Designing a minibinder for a Sphingobacterium HTH luxR-type domain-containing protein

Target sequence: MRAKKETDEELLQLVRDQDSRVAYEELYKRFYAVLLRLAYQKIADFAAAEDIVQDILLQVWKRRTRIVLKERLASYLAKAVKYKVLDIIAKNKNKDLYLSAVGDELTGIISNTDYAARESLFKEYIDEELSKLPPRMRETFLLSREEGLTHEEIASQLGISIHTVSTHITKAISILKKKLLINSFLVIIS

Starting binder sequence: SLEEEMEEIEKELKKDKKKLAKLLQKAEEDPDDVDVDEIDEISDDIRDDMLQLGDEEALVIFILQFNISKNALGLGDEDRKKRKKKKKQ

Predicted starting complex, target first:
Amino acid sequence: MRAKKETDEELLQLVRDQDSRVAYEELYKRFYAVLLRLAYQKIADFAAAEDIVQDILLQVWKRRTRIVLKERLASYLAKAVKYKVLDIIAKNKNKDLYLSAVGDELTGIISNTDYAARESLFKEYIDEELSKLPPRMRETFLLSREEGLTHEEIASQLGISIHTVSTHITKAISILKKKLLINSFLVIIS
Amino acid sequence: SLEEEMEEIEKELKKDKKKLAKLLQKAEEDPDDVDVDEIDEISDDIRDDMLQLGDEEALVIFILQFNISKNALGLGDEDRKKRKKKKKQ
Repeated sequence: MRAKKETDEELLQLVRDQDSRVAYEELYKRFYAVLLRLAYQKIADFAAAEDIVQDILLQVWKRRTRIVLKERLASYLAKAVKYKVLDIIAKNKNKDLYLSAVGDELTGIISNTDYAARESLFKEYIDEELSKLPPRMRETFLLSREEGLTHEEIASQLGISIHTVSTHITKAISILKKKLLINSFLVIIS
Repeated sequence: SLEEEMEEIEKELKKDKKKLAKLLQKAEEDPDDVDVDEIDEISDDIRDDMLQLGDEEALVIFILQFNISKNALGLGDEDRKKRKKKKKQ
């Protein structure tokens, strides 16, 4: 009987029900090298691959009383590697994802049946965020976007440098884009 | 039963999503007084719960949107390094 190995699921059950460090160490030994190879194949960065695998296996211990699986443990862990790699990629490419998500978020929110209601809500939200900008920045932004003035015209009208106008507009756009992205995510996770 | 345990995970997921939404909203209002470690920890719990439920589409969407939102709030690793450097100066 002891000549055969415990299954991965039997070991996980011992970890879950008995806090068995011996069973956990055996799971760690079984999976470390396989998961490391899988992670390295996807990310080609040995240090990052080690961090991913160590984190995944640590979470097995930390969440041991909550882990309930509809699939084999090996399949679950392989998926965990896949999504940890996606997270690292998303962190490193967030600039390109940021620009794409702004377009996709606006398109995904608007529908033919409730377009007017959604447009009105976005306008109210934008108007509220504009009212929170510093008065000089808000004035500069509105002259550019609402009145269509060039930066030179705005600088002349407000008695400030063209550089200050450009800085205010850049900051205002950055603030509004951040607010739109965050608000879209808050709606999605609510 | 398995179904009961999955329902408990779904309940915890819903609770953690609401908590994350509140933390992100607070971070938007006061970015200098933000517990980024708590945000990251809740995000990790949400991701693990989605993976256990097998909701891979939701997990992909969450990963992408969370990282976009975190960067937009100035809470990314590079942004944290810049703030730490500024405070020392």

Every structure and binding outcome here is a computer prediction, not a measurement.

1. Is the variant with binder mutations A21K, D33A and N67H an improvement or a regression over the starting design? A predicted improvement, and it becomes the current lead. In helix 1, A21 touches only target I189, whereas the longer lysine also reaches L186 and hydrogen-bonds to S190. In helix 3, H67 keeps the asparagine's hydrogen bond to target D87 and contact with A90, and adds K91. Loop position 33 has no lasting target contact either way. The added reach at 21 and 67 may help, but neither is tested alone.

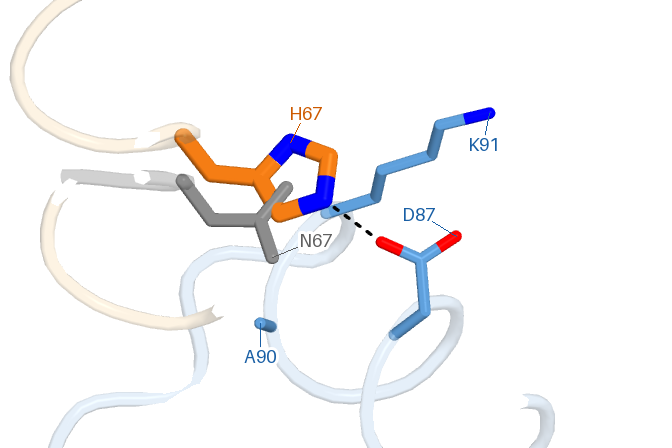
N67H beside target D87, A90 and K91, with the old side chain gray, the new one orange and target residues blue. Each close-up shows one of several predicted models, with close polar atoms joined by dashes; the text counts only contacts that most of the models share.

2. How does the L2V, D49S, I63V variant bind compared with the current lead? It is predicted to bind far more weakly, with no reliable placement on the target. In the lead, L2 only grazes the target, D49 in helix 2 forms salt bridges with target R63 and R66, and I63 in helix 3 rests against target Y83, L86 and D87. Removing the charge or trimming that hydrophobic side chain could each be costly.

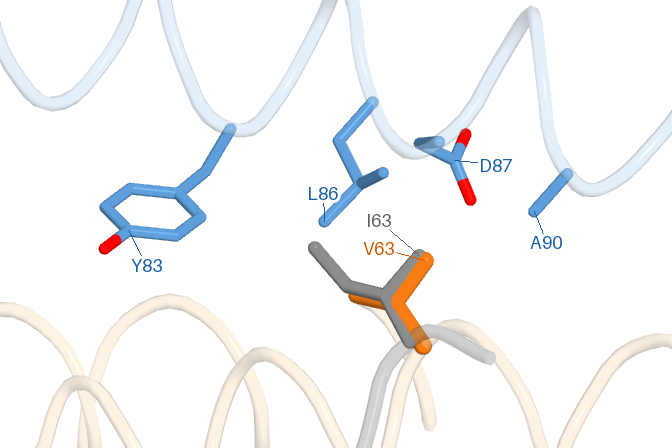
I63V with target Y83, L86, D87 and A90.

3. Does L2M make the binder stickier? No, it is modelled as about equally sticky, so the lead stays. At the start of helix 1, leucine brushes target V68 and L69, while methionine settles against V68. This peripheral contact seems to matter little.

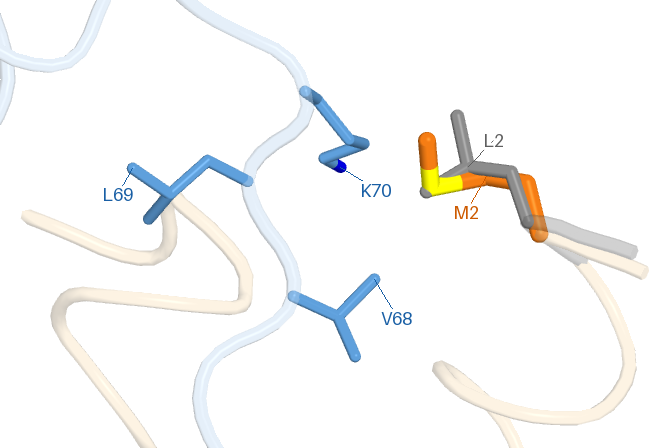
L2M with target V68, L69 and K70.

4. Does binding get better or worse with E28R and L51K? Much worse, most likely, as no convincing complex is predicted. The lead's E28, in helix 1, pairs with target K179 and hydrogen-bonds to Y125, so arginine would bring like charges together. L51, in helix 2, nestles among target Y76, K79, A80 and Y83, where lysine would probably bury a charge. Either could explain the loss.

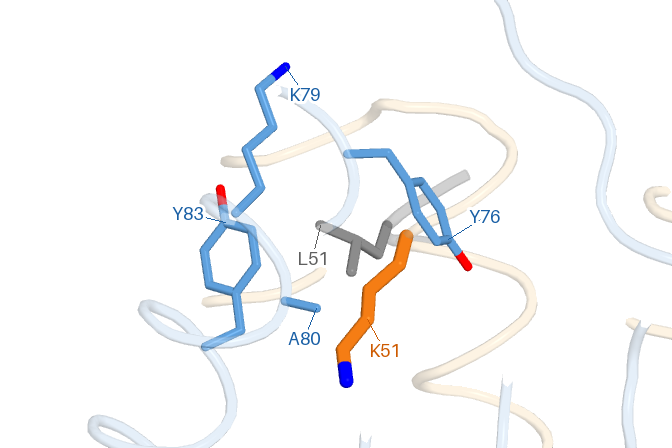
L51K with target Y76, K79, A80 and Y83.

5. Is D48F an improvement or a regression? An improvement in predicted binding, and it becomes the lead. In helix 2, the aspartate forms a salt bridge with target R63, whereas phenylalanine lies against both R63 and I67. Binder D49 also loses its bridge to R63. An aromatic ring can cover the flat face and hydrocarbon stem of an arginine, and here that appears to be worth more than the charge pairs.

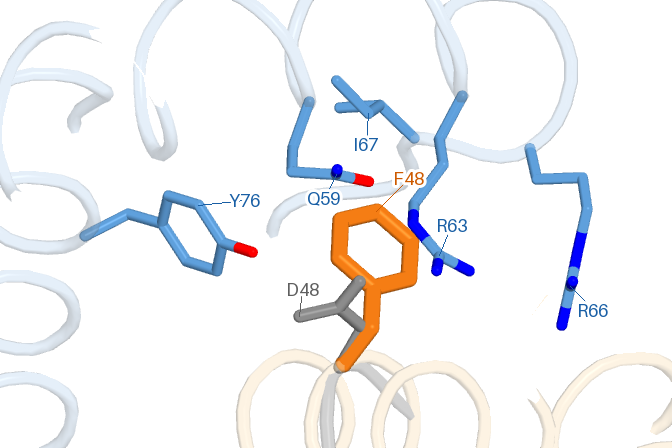
D48F with target Q59, R63, R66, I67 and Y76.

6. How does F66L bind relative to the current lead? More weakly, according to the prediction, and it is dropped. Both side chains touch target F185 from helix 3, so the contacts alone do not explain the decline. The larger aromatic ring may fit that neighbor better or give the binder's own fold more support.

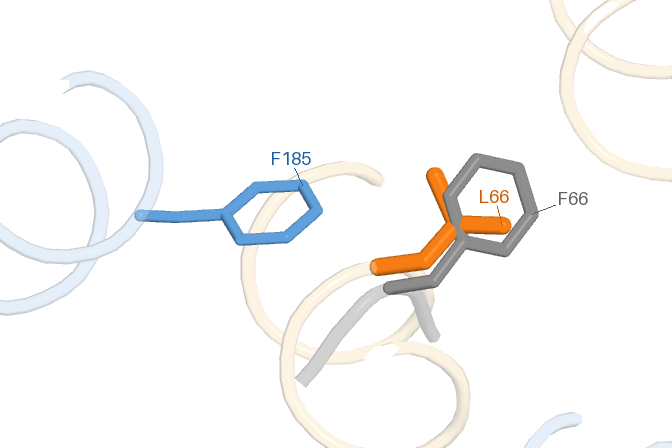
F66L with target F185.

7. Do R47K and S69A make the binder stickier? Yes, it is computed to be stickier, and both are carried forward. In helix 2, K47 preserves the arginine's salt bridge to target D87 and fits more closely against that residue. In helix 3, A69 meets target F185 as serine does. Alanine favors helices and brings no hydroxyl to this nonpolar surface, which may help, though the two contributions cannot be separated.

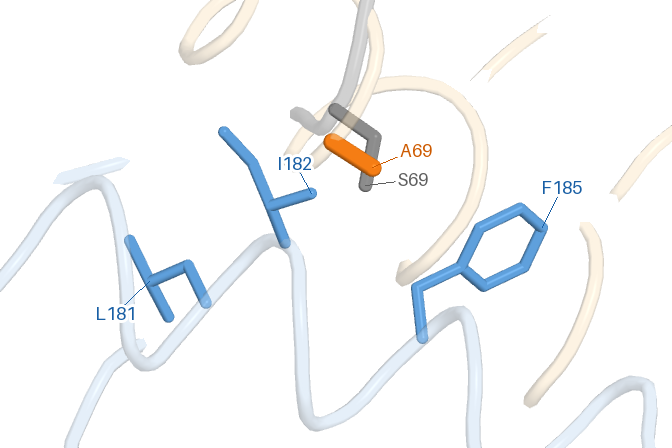
S69A with target L181, I182 and F185.

8. Is binding better or worse with L20M, L53F and F62H? Worse, most likely, so the lead is unchanged. M20 in helix 1 retains the leucine's contacts with target F185 and I189. In helix 2, the backbone hydrogen bond from position 53 to target K70 disappears, leaving only a glancing touch. In helix 3, H62 keeps the phenylalanine's contact with target F185 but loses I189. Either loss could contribute.

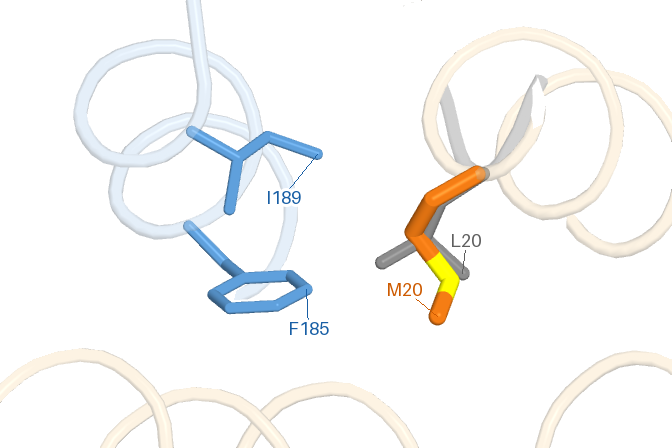
L20M with target F185 and I189.

9. Is the F62H, Q65K variant an improvement or a regression? Neither; it is predicted to perform on par and is not adopted. The binder shifts on the target, and H62 gives up target F185 and I189 for a faint touch on I188. In the same helix, Q65 hydrogen-bonds to target E105 and meets I109, F185 and I188, whereas lysine lies against S184 and V187. The contacts do not show why so much rearrangement costs so little.

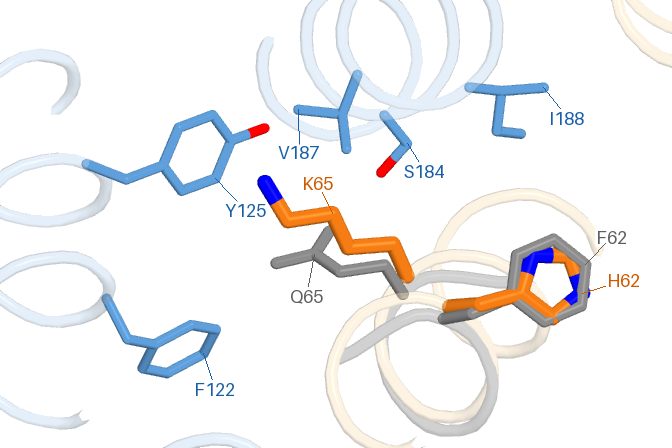
Q65K and F62H with target F122, Y125, S184, V187 and I188, the old binder overlaid on the new pose.

10. How does the I61E, I68P, K86R variant compare with the current lead? It is expected to bind more tightly and takes over as lead. In helix 3, I61 hardly reaches target I188, but glutamate rests against it and forms a salt bridge with R118. P68 keeps the isoleucine's contact with target L181 while losing Y98. Binder position 86, in helix 4, makes no consistent contact. The new charge pair is a plausible source of the gain, although it is not isolated.

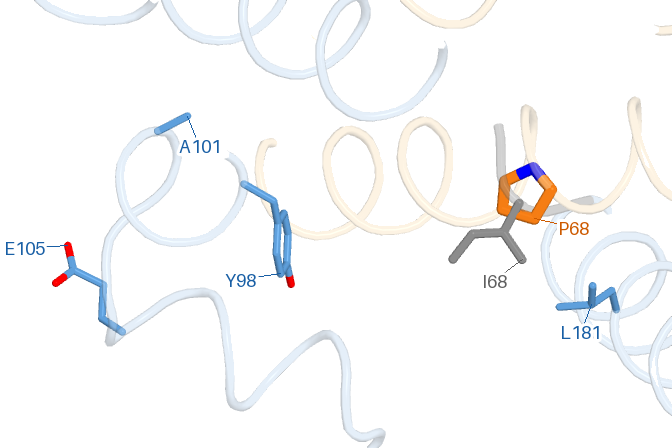
I68P with target Y98, A101, E105 and L181.

11. Do F62Y, Q65G and H67N make the binder stickier? No, it is predicted to be far less sticky, and its pose moves. Y62 still meets target F185 and I189. Glycine, which tends to destabilize helices, gives up the glutamine's hydrogen bond to target S184 and contact with I188. N67 retains target K91 but loses D87 and A90. Since asparagine bonds to D87 in the starting design, that loss may reflect the shift.

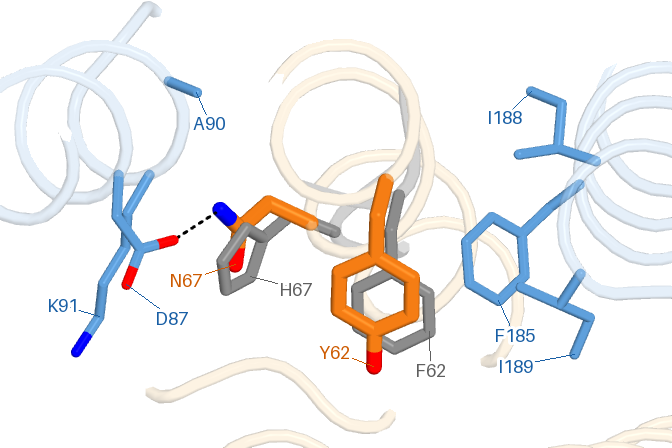
H67N and F62Y with target D87, A90, K91, F185, I188 and I189.

12. Does binding get better or worse with I9V, F62H and Q65K? Most likely neither, and the lead stands. In helix 1, the shorter V9 loosens its contact with target V68. H62 keeps target F185 but not I189. K65 preserves the S184 hydrogen bond and I188 contact and adds F185, although it sits near the like-charged target R118. Small gains and losses may cancel.

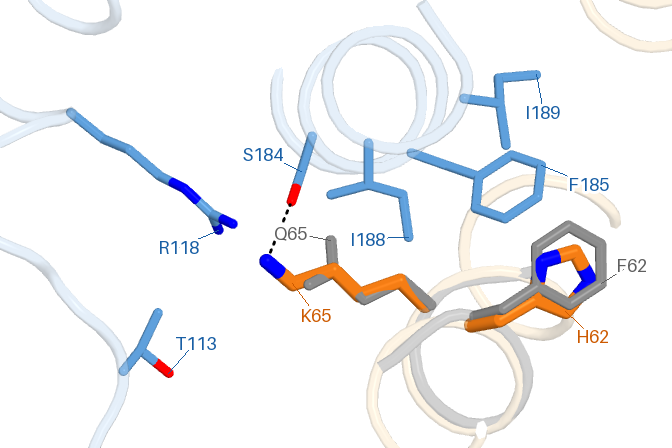
Q65K and F62H with target T113, R118, S184, F185, I188 and I189.

13. Is the M6A, E61D, F66V variant an improvement or a regression? A predicted regression, so it is set aside. All three side chains shrink. In helix 1, A6 loses target V68 and only skims K70, and binder L53 loses its backbone bond to K70. D61 no longer pairs with target R118, probably because it is too short. V66 still touches target F185 but lacks the ring, as leucine does in variant 6. No single cause is isolated.

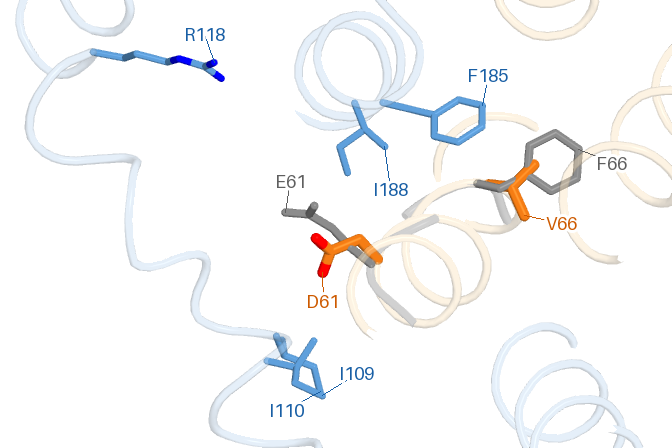
E61D and F66V with target I109, I110, R118, F185 and I188.

14. How does the E28R, E57R, H67R variant bind compared with the current lead? It is modelled to bind more weakly and is not kept. R28 forfeits the salt bridge to target K179, and R57 in helix 3 slips away from target I109. R67 loses the hydrogen bond to target D87 and sits close to the positive K91. Extra positive charge seems poorly suited to this lysine-rich surface.

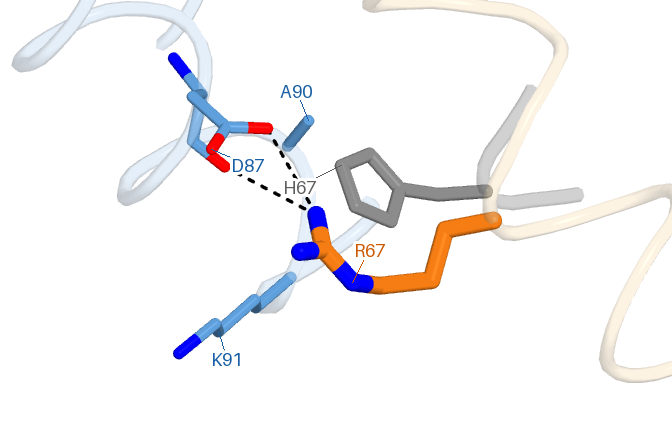
H67R with target D87, A90 and K91.

15. Do L59F, F62Q and L64V make the binder stickier? No, it is expected to be far less sticky, and no dependable pose emerges. In the lead's helix 3, L59 meets target Y83, F62 meets F185 and I189, and L64 meets Y98 and I110. Enlarging one, making another polar and shortening the third may together spoil the helix's fit.

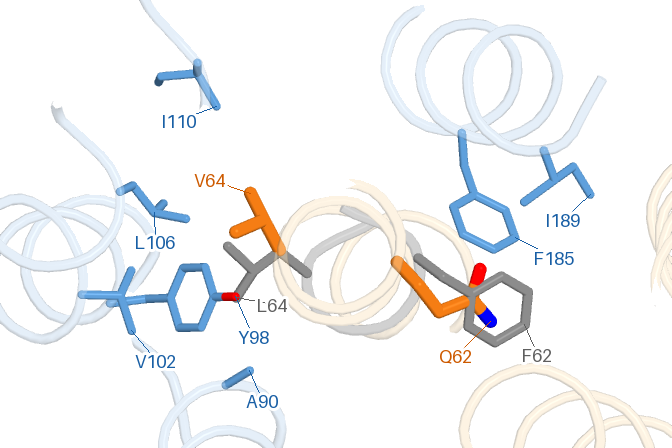
L64V and F62Q with target A90, Y98, V102, L106, I110, F185 and I189.

16. Is binding better or worse with L20M and Q65K? Most likely neither, leaving the lead in place. M20 covers target F185 and I189 as leucine does. K65 loses the bond to target S184 but keeps I188 and adds F185. With both L20M and F62H now tolerated in other combinations, L53F is the main suspect in variant 8, though unproven.

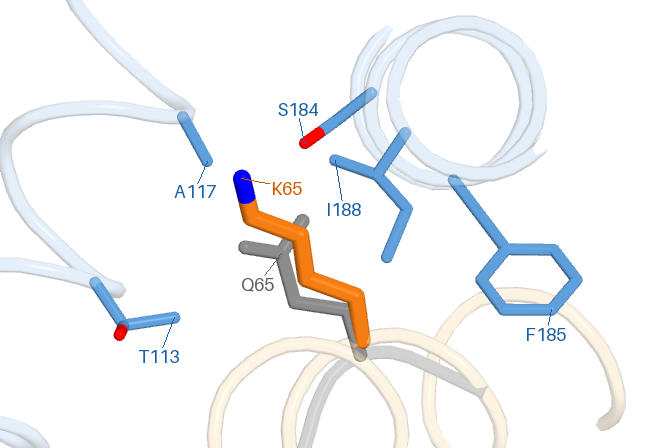
Q65K with target T113, A117, S184, F185 and I188.

17. Is V60T an improvement or a regression? Neither; predicted binding is on par, and valine stays. In helix 3, V60 lies against target Y83, L86 and I110, while the similarly shaped but polar threonine only grazes the first two. New contacts elsewhere, from binder E28 to target I182 and binder P68 to target Y98, may compensate.

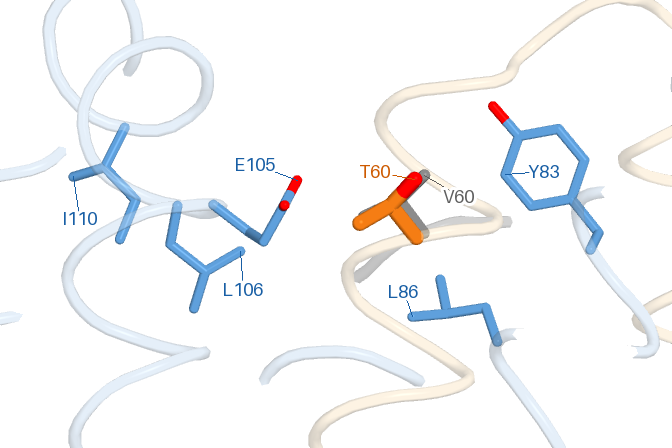
V60T with target Y83, L86, E105, L106 and I110.

18. How does the Q52V, I63Y, A69F variant bind relative to the current lead? Far more weakly by prediction, with no trustworthy pose, so it is rejected. In helix 2, Q52 hydrogen-bonds to the target backbone at R66 and V68, which a valine side chain cannot do. I63 fits against target Y83, L86 and D87, and A69 against F185, so large rings there may clash. Any of the three could be responsible.

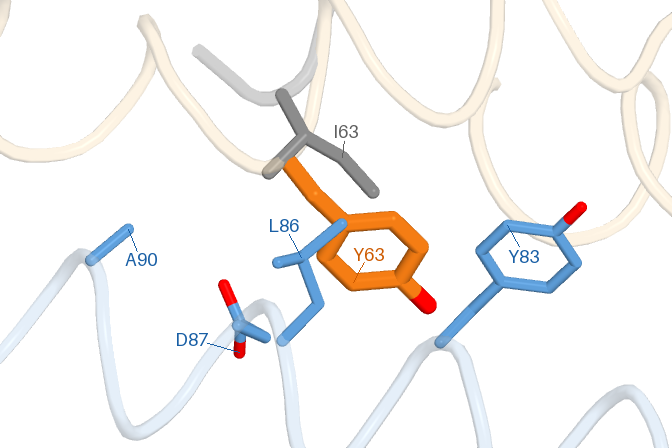
I63Y with target Y83, L86, D87 and A90.

The best design overall is variant 10, which carries A21K, D33A, R47K, D48F, I61E, N67H, I68P, S69A and K86R. It is predicted to bind far better than the starting design, with a confidently modelled interface.

Final binder sequence: SLEEEMEEIEKELKKDKKKLKKLLQKAEEDPDAVDVDEIDEISDDIKFDMLQLGDEEALVEFILQFHPAKNALGLGDEDRKKRKKRKKQ

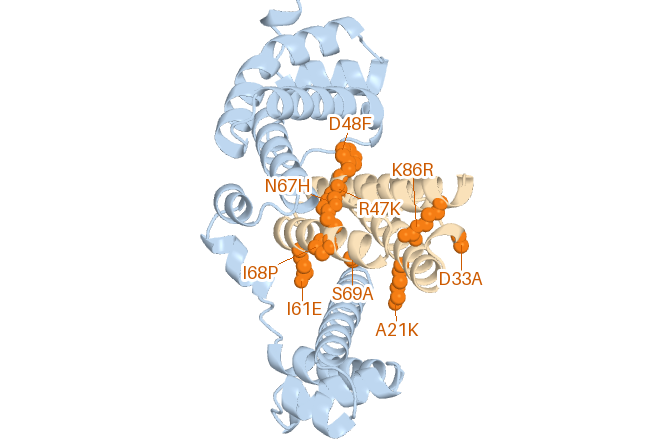
The whole final complex, with the target pale blue, the binder pale orange and side chains that differ from the start as orange spheres.

The predictions favor nonpolar cover for two target surfaces. Binder L51, L59 and I63 gather around target Y83, while L20, L24, F62, F66 and a small A69 surround target F185. Single mutations give the clearest evidence, favoring phenylalanine at both 48, against target R63 and I67, and 66.

Around these surfaces, the better-scoring designs match the target's charges. Binder E28, D45, D49, E56 and E61 face target K179, R63, R66, K79 and R118, respectively, while binder K47 and H67 engage target D87. Binder K21 and Q52 add hydrogen bonds, as does the backbone of L53.

Binder positions 2, 20, 60, 62 and 65 tolerate some substitutions without predicted gain. The predictions disfavor smaller side chains at 66 and, less certainly because the mutations come in groups, positive charge at 28, 51 or 67, glycine at 65, resizing I63, bulk at 69, and loss of the polar contacts at 49, 52, 53 or 61.